User: Which surface of the target does this nanobody cover? The target is a bacterial YgjP-like metallopeptidase domain-containing protein.

Target sequence: MRKSKPKTKAALKTLINSWAQEIKVVPKQIRVQEMRNKWASCSTSGWISFSSDLLYKSRKFQDYVIIHELLHLKIPNHGKLFKSMMNAFCPNWERAEIIFNKNSPSNK

Starting nanobody: QVQLQESGGGLVEAGGSLRLSCLGSGLISDFSAMGWFRQAPGKEREFVASIFISNGSTNYADSVKGRFTISRDNAKNTVYLQMSSLKPEDTAVYYCAGTLKSGQEVWGQGTQVTVSS

Predicted complex (target, then binder):
């Protein structure tokens, strides 16, 4: 079955959980909510929030943001290891990273 | 300072097997994730396999699924990559890498694997 772009918060949350299963990470809580100037955030306790504005972005951008935040549960810094694993899960992610950095706090 | 050292590389015929080892100067329990990466000449370094240390979960690149297995042995403080059904396109320098729970990233020096046809 082809995966379609989610159009609702519930569908987006399902996509997030699907990626969590694929990456094999277990977030404590996932929220989809309105967020200004951020696409996502992750607390040290494993709570992850995603901007509901993701519903209006391409599926590729949604996948990038979701994978990026989920990987931070295990890899806290944006070093070579993080980037290499991003490349494996989300090939050709560099365009999405440009958009992500324009609309988020300083890159971590 | 934590360091990682790979061993077990060498020359092997296509279809053959090798086991790579990654030994740390610190405890592997201090890592949140460890993995194997490879770089063929003129190519970018690519992900091969990873293991999340807290729960033992593994991930593999599609090109190696079913042929390679990452594992760990806490008693020997070692992470392994068992490579089977090797192909010439697996020829590369293989790097062990990990991220400490502190966030520090550590890479080994690399070990050459050459698969002849």

Model: It covers a patch of helices and loops, including the target's hydrophobic Ile23, Ile75, Leu81 and Met85, along with Lys24, Lys74, Asn77 and Lys80. All three CDR loops and part of the framework make contact. Numbering is sequential along each chain, not an antibody scheme. Every structure and effect on binding here is computed, not measured.

User: Taking the best design so far as the baseline each time, would you keep or drop the binder's serine 32 to glutamate?

Model: Drop it; predicted binding suffers greatly. Ser32 in CDR1 hydrogen-bonds to the backbone of the target's Lys74, while the mutant has no reliable pose. A long, charged side chain may fit poorly there.

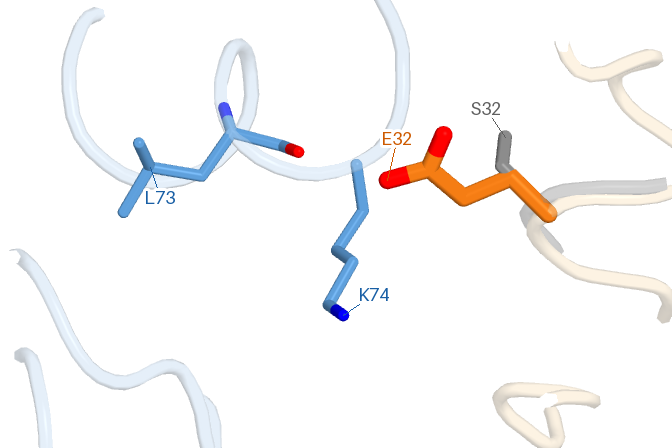
Serine 32 to glutamate, overlaid on the baseline pose by target Leu73 and Lys74, with the old side chain gray, the new orange and target residues blue. These views use one predicted model apiece and draw its polar contacts as dashes; the text follows the consensus of the predictions, so the two can differ.

User: Is the threonine 99 to valine mutant predicted to bind more strongly?

Model: No, it appears to bind more weakly. Thr99 in CDR3 rests against the target's Ile75. Valine keeps the branched shape without the hydroxyl, but its placement is too uncertain to explain the loss.

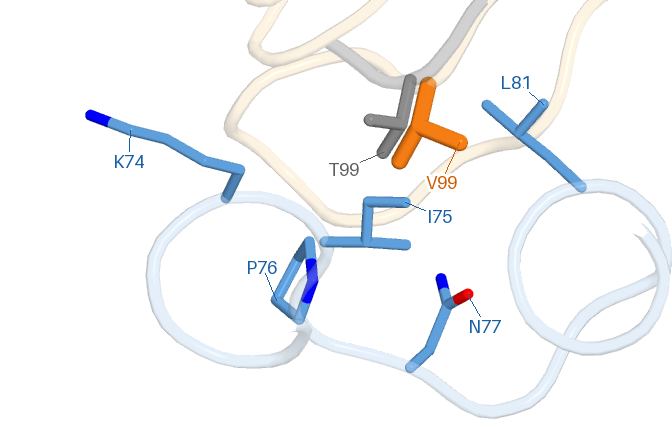
Threonine 99 to valine near target Ile75, Pro76 and Asn77.

User: How does phenylalanine 52 to methionine compare with the baseline?

Model: It falls far short in predicted affinity. Phe52 in CDR2 lies against the target's Ile23, Lys24, Val25, Lys74 and Met85. The mutant cannot be placed confidently; a flexible chain may be a poor substitute for a flat ring.

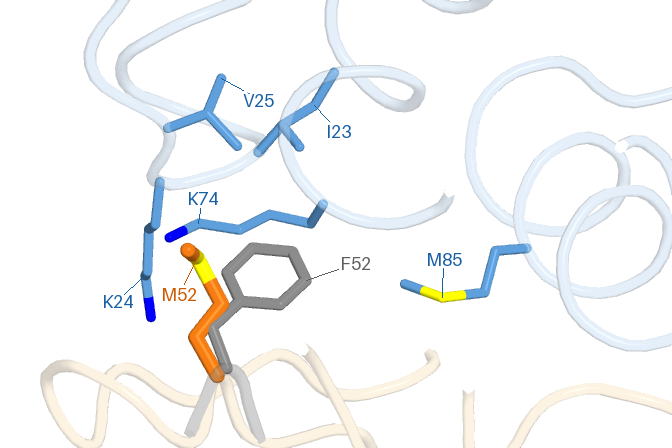
Phenylalanine 52 to methionine, overlaid on the baseline pose by target Ile23, Lys74 and Met85.

User: Does phenylalanine 52 to leucine give better affinity?

Model: No, far poorer predicted affinity. Again no dependable pose emerges. Leucine is hydrophobic too, so that property alone seems insufficient to replace the ring's contacts.

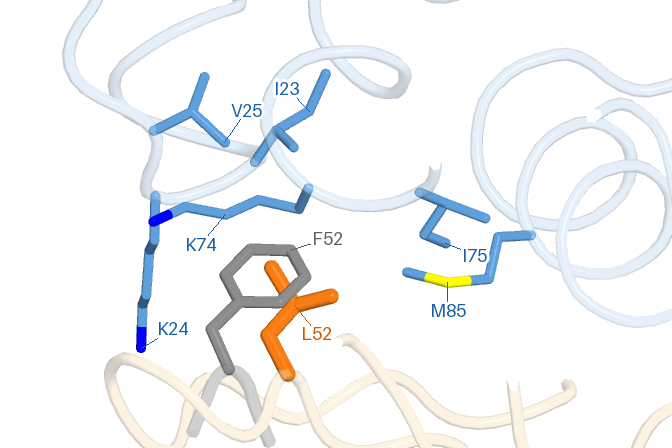
Phenylalanine 52 to leucine near target Ile23, Val25 and Met85.

User: Do serine 57 to threonine and threonine 99 to isoleucine together weaken or strengthen the association?

Model: They weaken it sharply in the prediction. Ser57 in CDR2 touches the target's Lys24, and Thr99 its Ile75. Both substitutions add bulk, but the pose is uncertain and neither can be blamed alone.

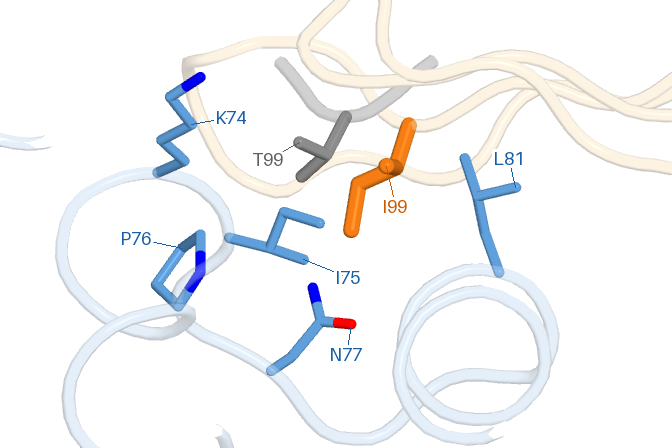
Threonine 99 to isoleucine near target Ile75, Pro76 and Asn77.

User: Would you keep or drop serine 54 to aspartate with serine 57 to alanine?

Model: Keep them; predicted binding improves, making this the baseline. In CDR2, Ser54's hydrogen bond to the target's Lys74 becomes a salt bridge from Asp54. Ala57 still touches Lys24, and the binder's Asn55 gains a hydrogen bond to that lysine's backbone. Charge pairing plausibly helps, though the two substitutions are not separated.

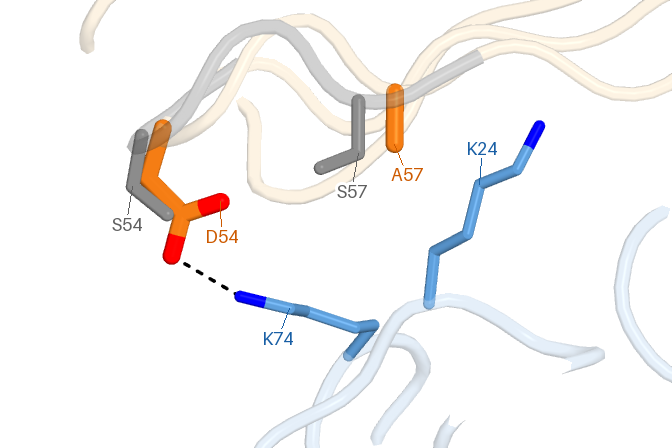
Serine 54 to aspartate and serine 57 to alanine with target Lys24 and Lys74.

User: Is phenylalanine 52 to glutamine predicted to bind more strongly?

Model: No, it appears to bind much more weakly, with no trustworthy pose. A flexible polar amide probably cannot replace the ring against the target's Ile23, Val25 and Met85.

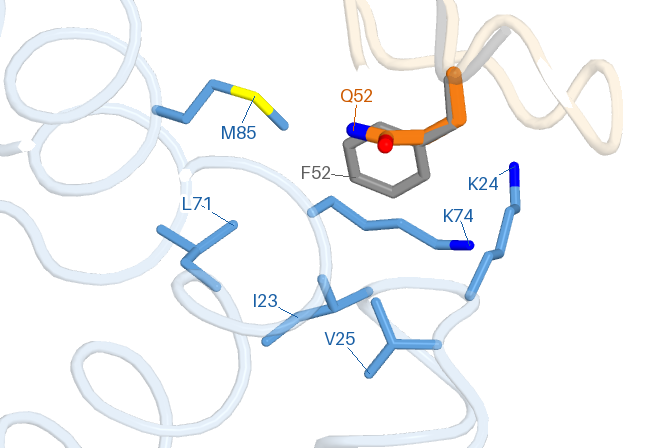
Phenylalanine 52 to glutamine, overlaid on the baseline pose by target Ile23, Val25 and Met85.

User: How does serine 32 to asparagine with serine 50 to alanine compare?

Model: It closely matches the baseline's predicted affinity and is not carried forward. Asn32 loses the backbone hydrogen bond and only grazes the target's Lys74 and Pro76. Ala50 in CDR2 touches Met85 as serine does. Contacts gained and lost elsewhere may offset each other.

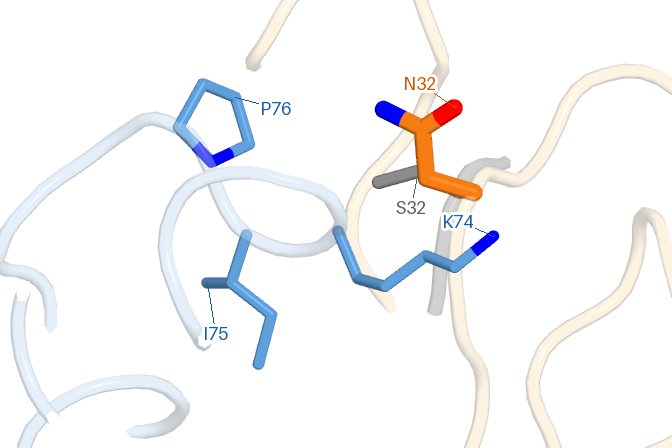
Serine 32 to asparagine near target Lys74, Ile75 and Pro76.

User: Does leucine 100 to methionine with glutamate 105 to serine give better affinity?

Model: No, far poorer predicted affinity, and the pose is unresolved. In CDR3, Leu100 only brushes the target's Pro76, whereas Glu105 hydrogen-bonds to the backbone of Lys80 and Leu81. Losing those bonds is the likelier cause, but this pair cannot prove it.

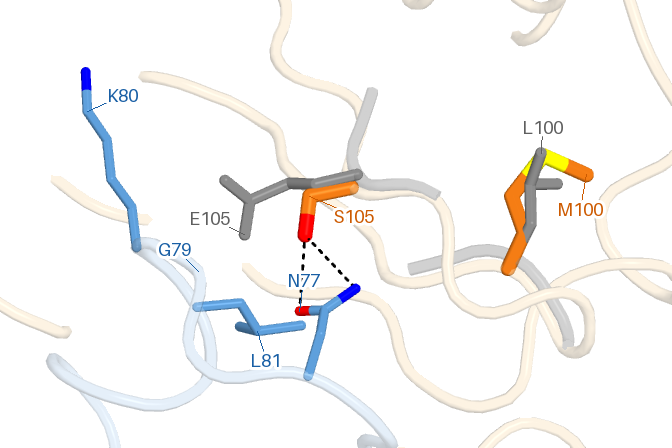
Leucine 100 to methionine and glutamate 105 to serine near target Gly79, Lys80 and Leu81.

User: Does glycine 103 to tyrosine weaken or strengthen the association?

Model: It is predicted to weaken it. Tyr103 retains glycine's backbone hydrogen bond to the target's Asn77 and adds contact with Pro76, so the contacts don't explain the loss. CDR3 may benefit from glycine's backbone freedom.

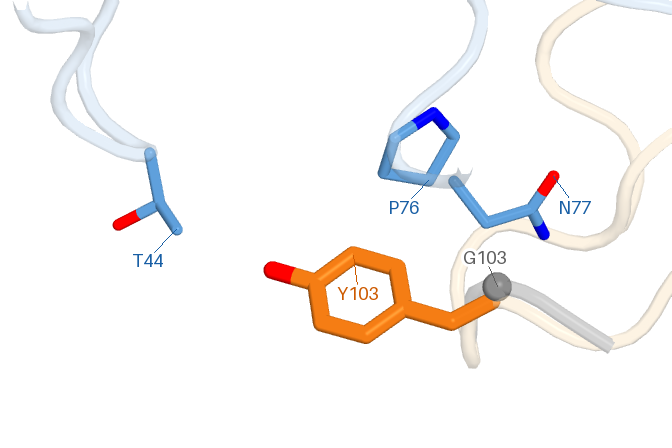
Glycine 103 to tyrosine near target Pro76 and Asn77.

User: Would you keep or drop serine 32 to proline?

Model: Either way; predicted binding doesn't shift, so serine stays. Proline trades the hydrogen bond for packing against the target's Lys74. That bond appears dispensable, since compact, uncharged replacements are tolerated.

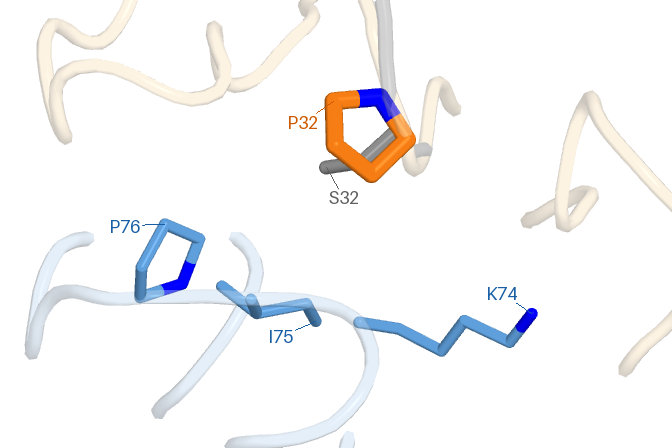
Serine 32 to proline near target Lys74, Ile75 and Pro76.

User: Is threonine 99 to serine predicted to bind more strongly?

Model: Yes, it appears to, and it becomes the baseline. Threonine lies against the target's Ile75 and Pro76, while serine hydrogen-bonds to Asn77. Removing the methyl branch may let the loop settle better. A close approach between the binder's Arg45 and the target's Lys80, both positive, also disappears.

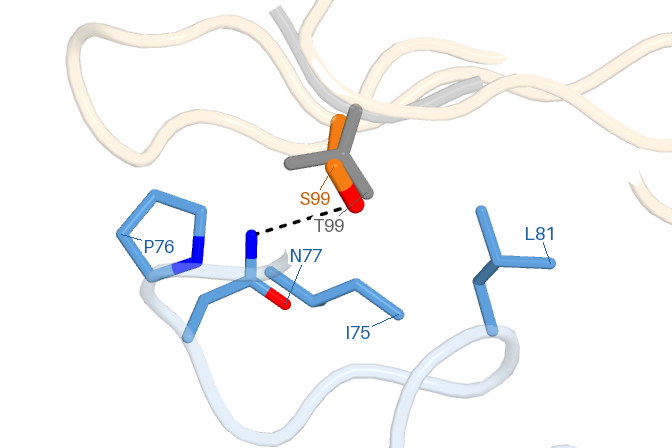
Threonine 99 to serine near target Ile75, Pro76 and Asn77.

User: How does serine 99 to alanine compare?

Model: It falls short of the baseline's predicted affinity. Alanine touches the target's Ile75 but loses the hydrogen bond to Asn77, and the binder's Arg45 nears Lys80 again. Small size alone seems insufficient.

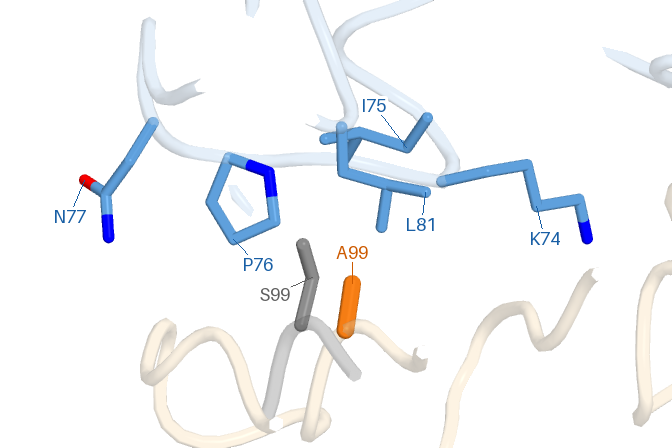
Serine 99 to alanine near target Ile75 and Asn77.

User: Does phenylalanine 52 to tryptophan give better affinity?

Model: Yes, better predicted affinity, so this is the new baseline. Tryptophan keeps contact with the target's Val25, Lys74 and Met85, extends to Leu71, and hydrogen-bonds to the backbone of Ile23 and Lys24. The site seems to suit a broad aromatic ring, and the indole NH offers a donor that phenylalanine lacks.

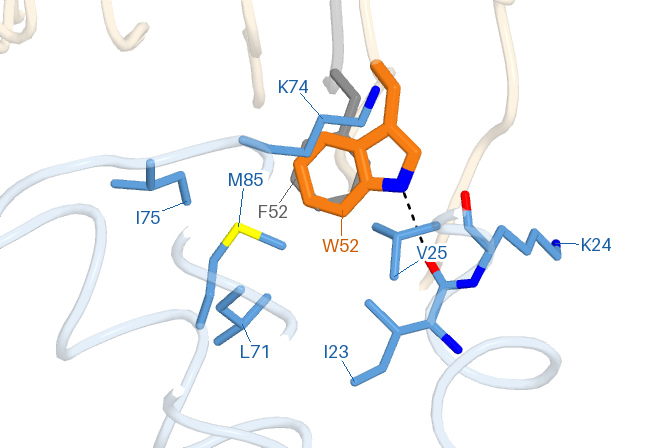
Phenylalanine 52 to tryptophan among target Ile23, Lys24, Leu71, Lys74 and Met85.

User: Does glycine 98 to valine weaken or strengthen the association?

Model: Neither, in the prediction, so glycine stays. Both residues at this CDR3 position only skim the target's Leu81, so the added side chain finds little to grip.

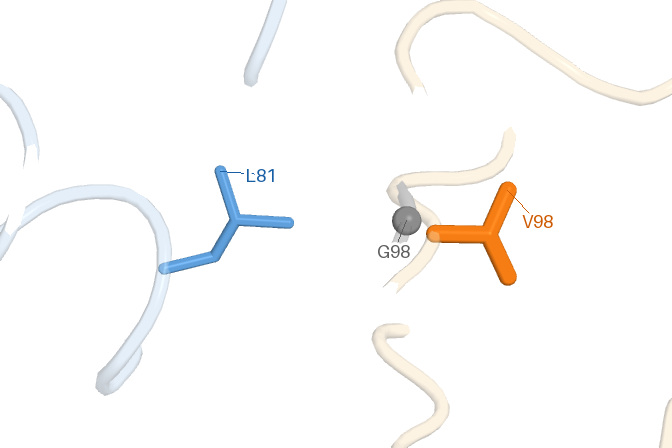
Glycine 98 to valine near target Leu81.

User: Would you keep or drop serine 99 to proline?

Model: Either way; predicted binding holds level, and serine remains. In this baseline Ser99 rests on the target's Ile75, and proline adds Pro76 and Leu81. A hydroxyl is therefore not essential; the ring's packing may make up for it in a way alanine cannot.

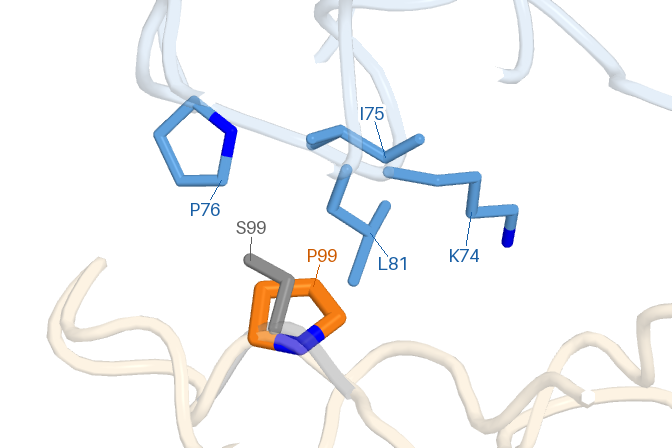
Serine 99 to proline near target Ile75, Pro76 and Leu81.

User: Is glycine 98 to leucine predicted to bind more strongly?

Model: No, it appears comparable and is not adopted. Leucine also scarcely reaches the target's Leu81, although the binder's neighboring Ala97 now touches that residue.

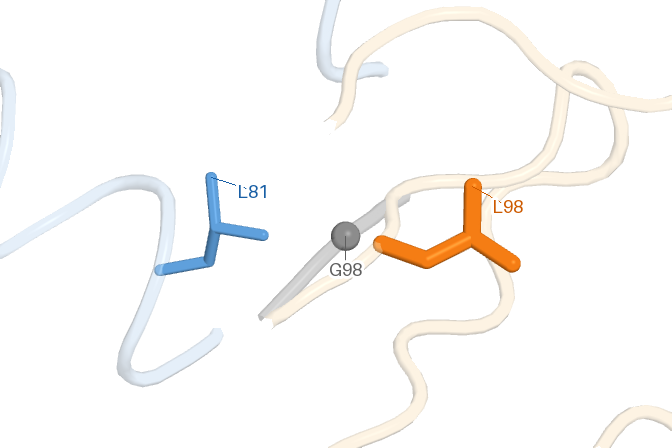
Glycine 98 to leucine near target Leu81.

User: How does alanine 97 to tyrosine compare?

Model: It outperforms the baseline in predicted affinity and replaces it. Ala97, at the start of CDR3, hardly reaches the target's Leu81, whereas tyrosine packs against it, probably covering more of its hydrophobic surface. The framework adjusts too: Phe47 gains contact with Leu81, Phe37 shifts from Ser84 and Met85 toward Lys80, and Arg45's charge no longer sits close to that lysine's.

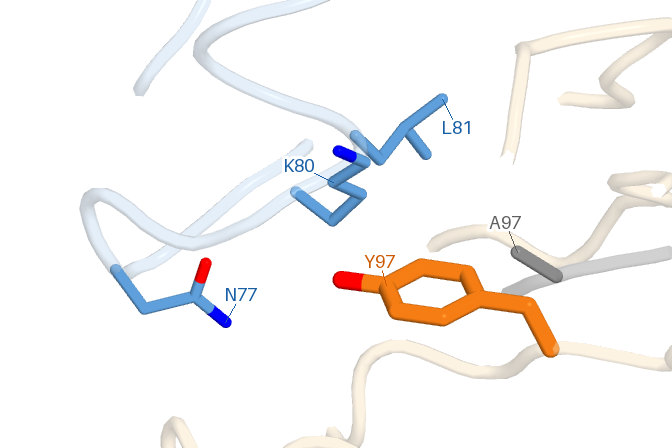
Alanine 97 to tyrosine near target Lys80 and Leu81.

User: Does asparagine 55 to serine give better affinity?

Model: No, about equal predicted affinity, so asparagine stays. In this baseline Asn55 hydrogen-bonds to the backbone of the target's Lys24. Serine makes no lasting contact, but the binder's Trp52 picks up a bond to that backbone, which may compensate.

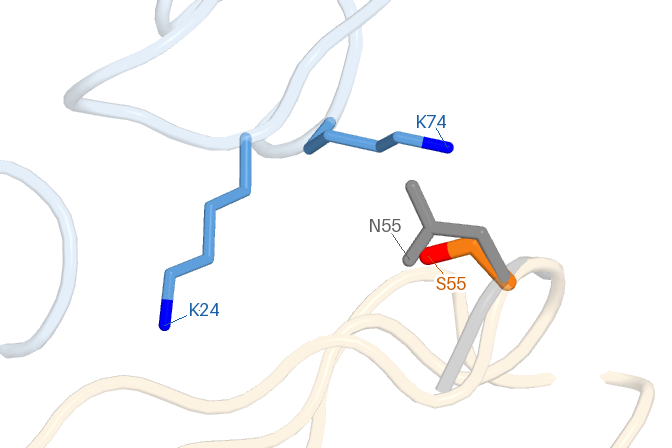
Asparagine 55 to serine near target Lys24 and Lys74.

User: Which design is best overall?

Model: The one combining phenylalanine 52 to tryptophan, serine 54 to aspartate, serine 57 to alanine, alanine 97 to tyrosine and threonine 99 to serine. It is predicted to bind far better than the start, with a confidently modelled interface.

Final nanobody: QVQLQESGGGLVEAGGSLRLSCLGSGLISDFSAMGWFRQAPGKEREFVASIWIDNGATNYADSVKGRFTISRDNAKNTVYLQMSSLKPEDTAVYYCYGSLKSGQEVWGQGTQVTVSS

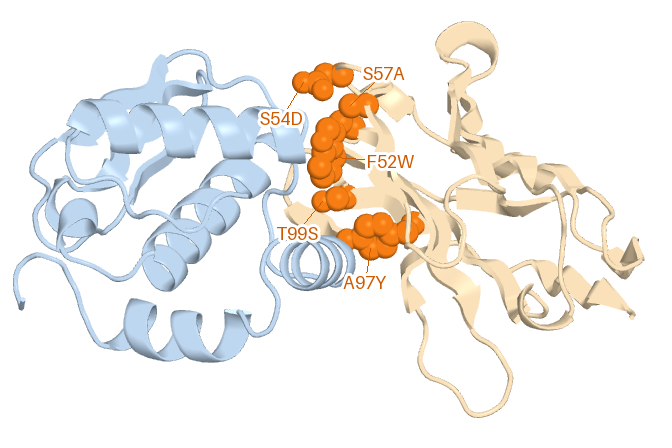
The final complex, with the target pale blue, the binder pale orange and the substituted side chains as orange spheres.

User: What does this target want from a binder?

Model: The predictions favor aromatic side chains on two hydrophobic spots. The binder's Trp52 covers the target's Leu71, Ile75 and Met85 while bonding to Ile23's backbone. The binder's Tyr97 joins framework Phe37 and Phe47 around the target's Leu81.

Around those, they favor well-placed polar contacts: Asp54 opposite the target's Lys74, adopted together with Ala57; Ser99 and the backbone of Gly103 toward Asn77; and probably Glu105 against Lys80's backbone. Proline serves about as well at binder position 99, position 32 tolerates compact uncharged residues, and the substitutions tried at 55 and 98 make little difference.

They disfavor methionine, leucine or glutamine at 52, glutamate at 32, valine or alanine at 99, and tyrosine at 103. The pairings of Thr57 with Ile99 and Met100 with Ser105 are also best avoided.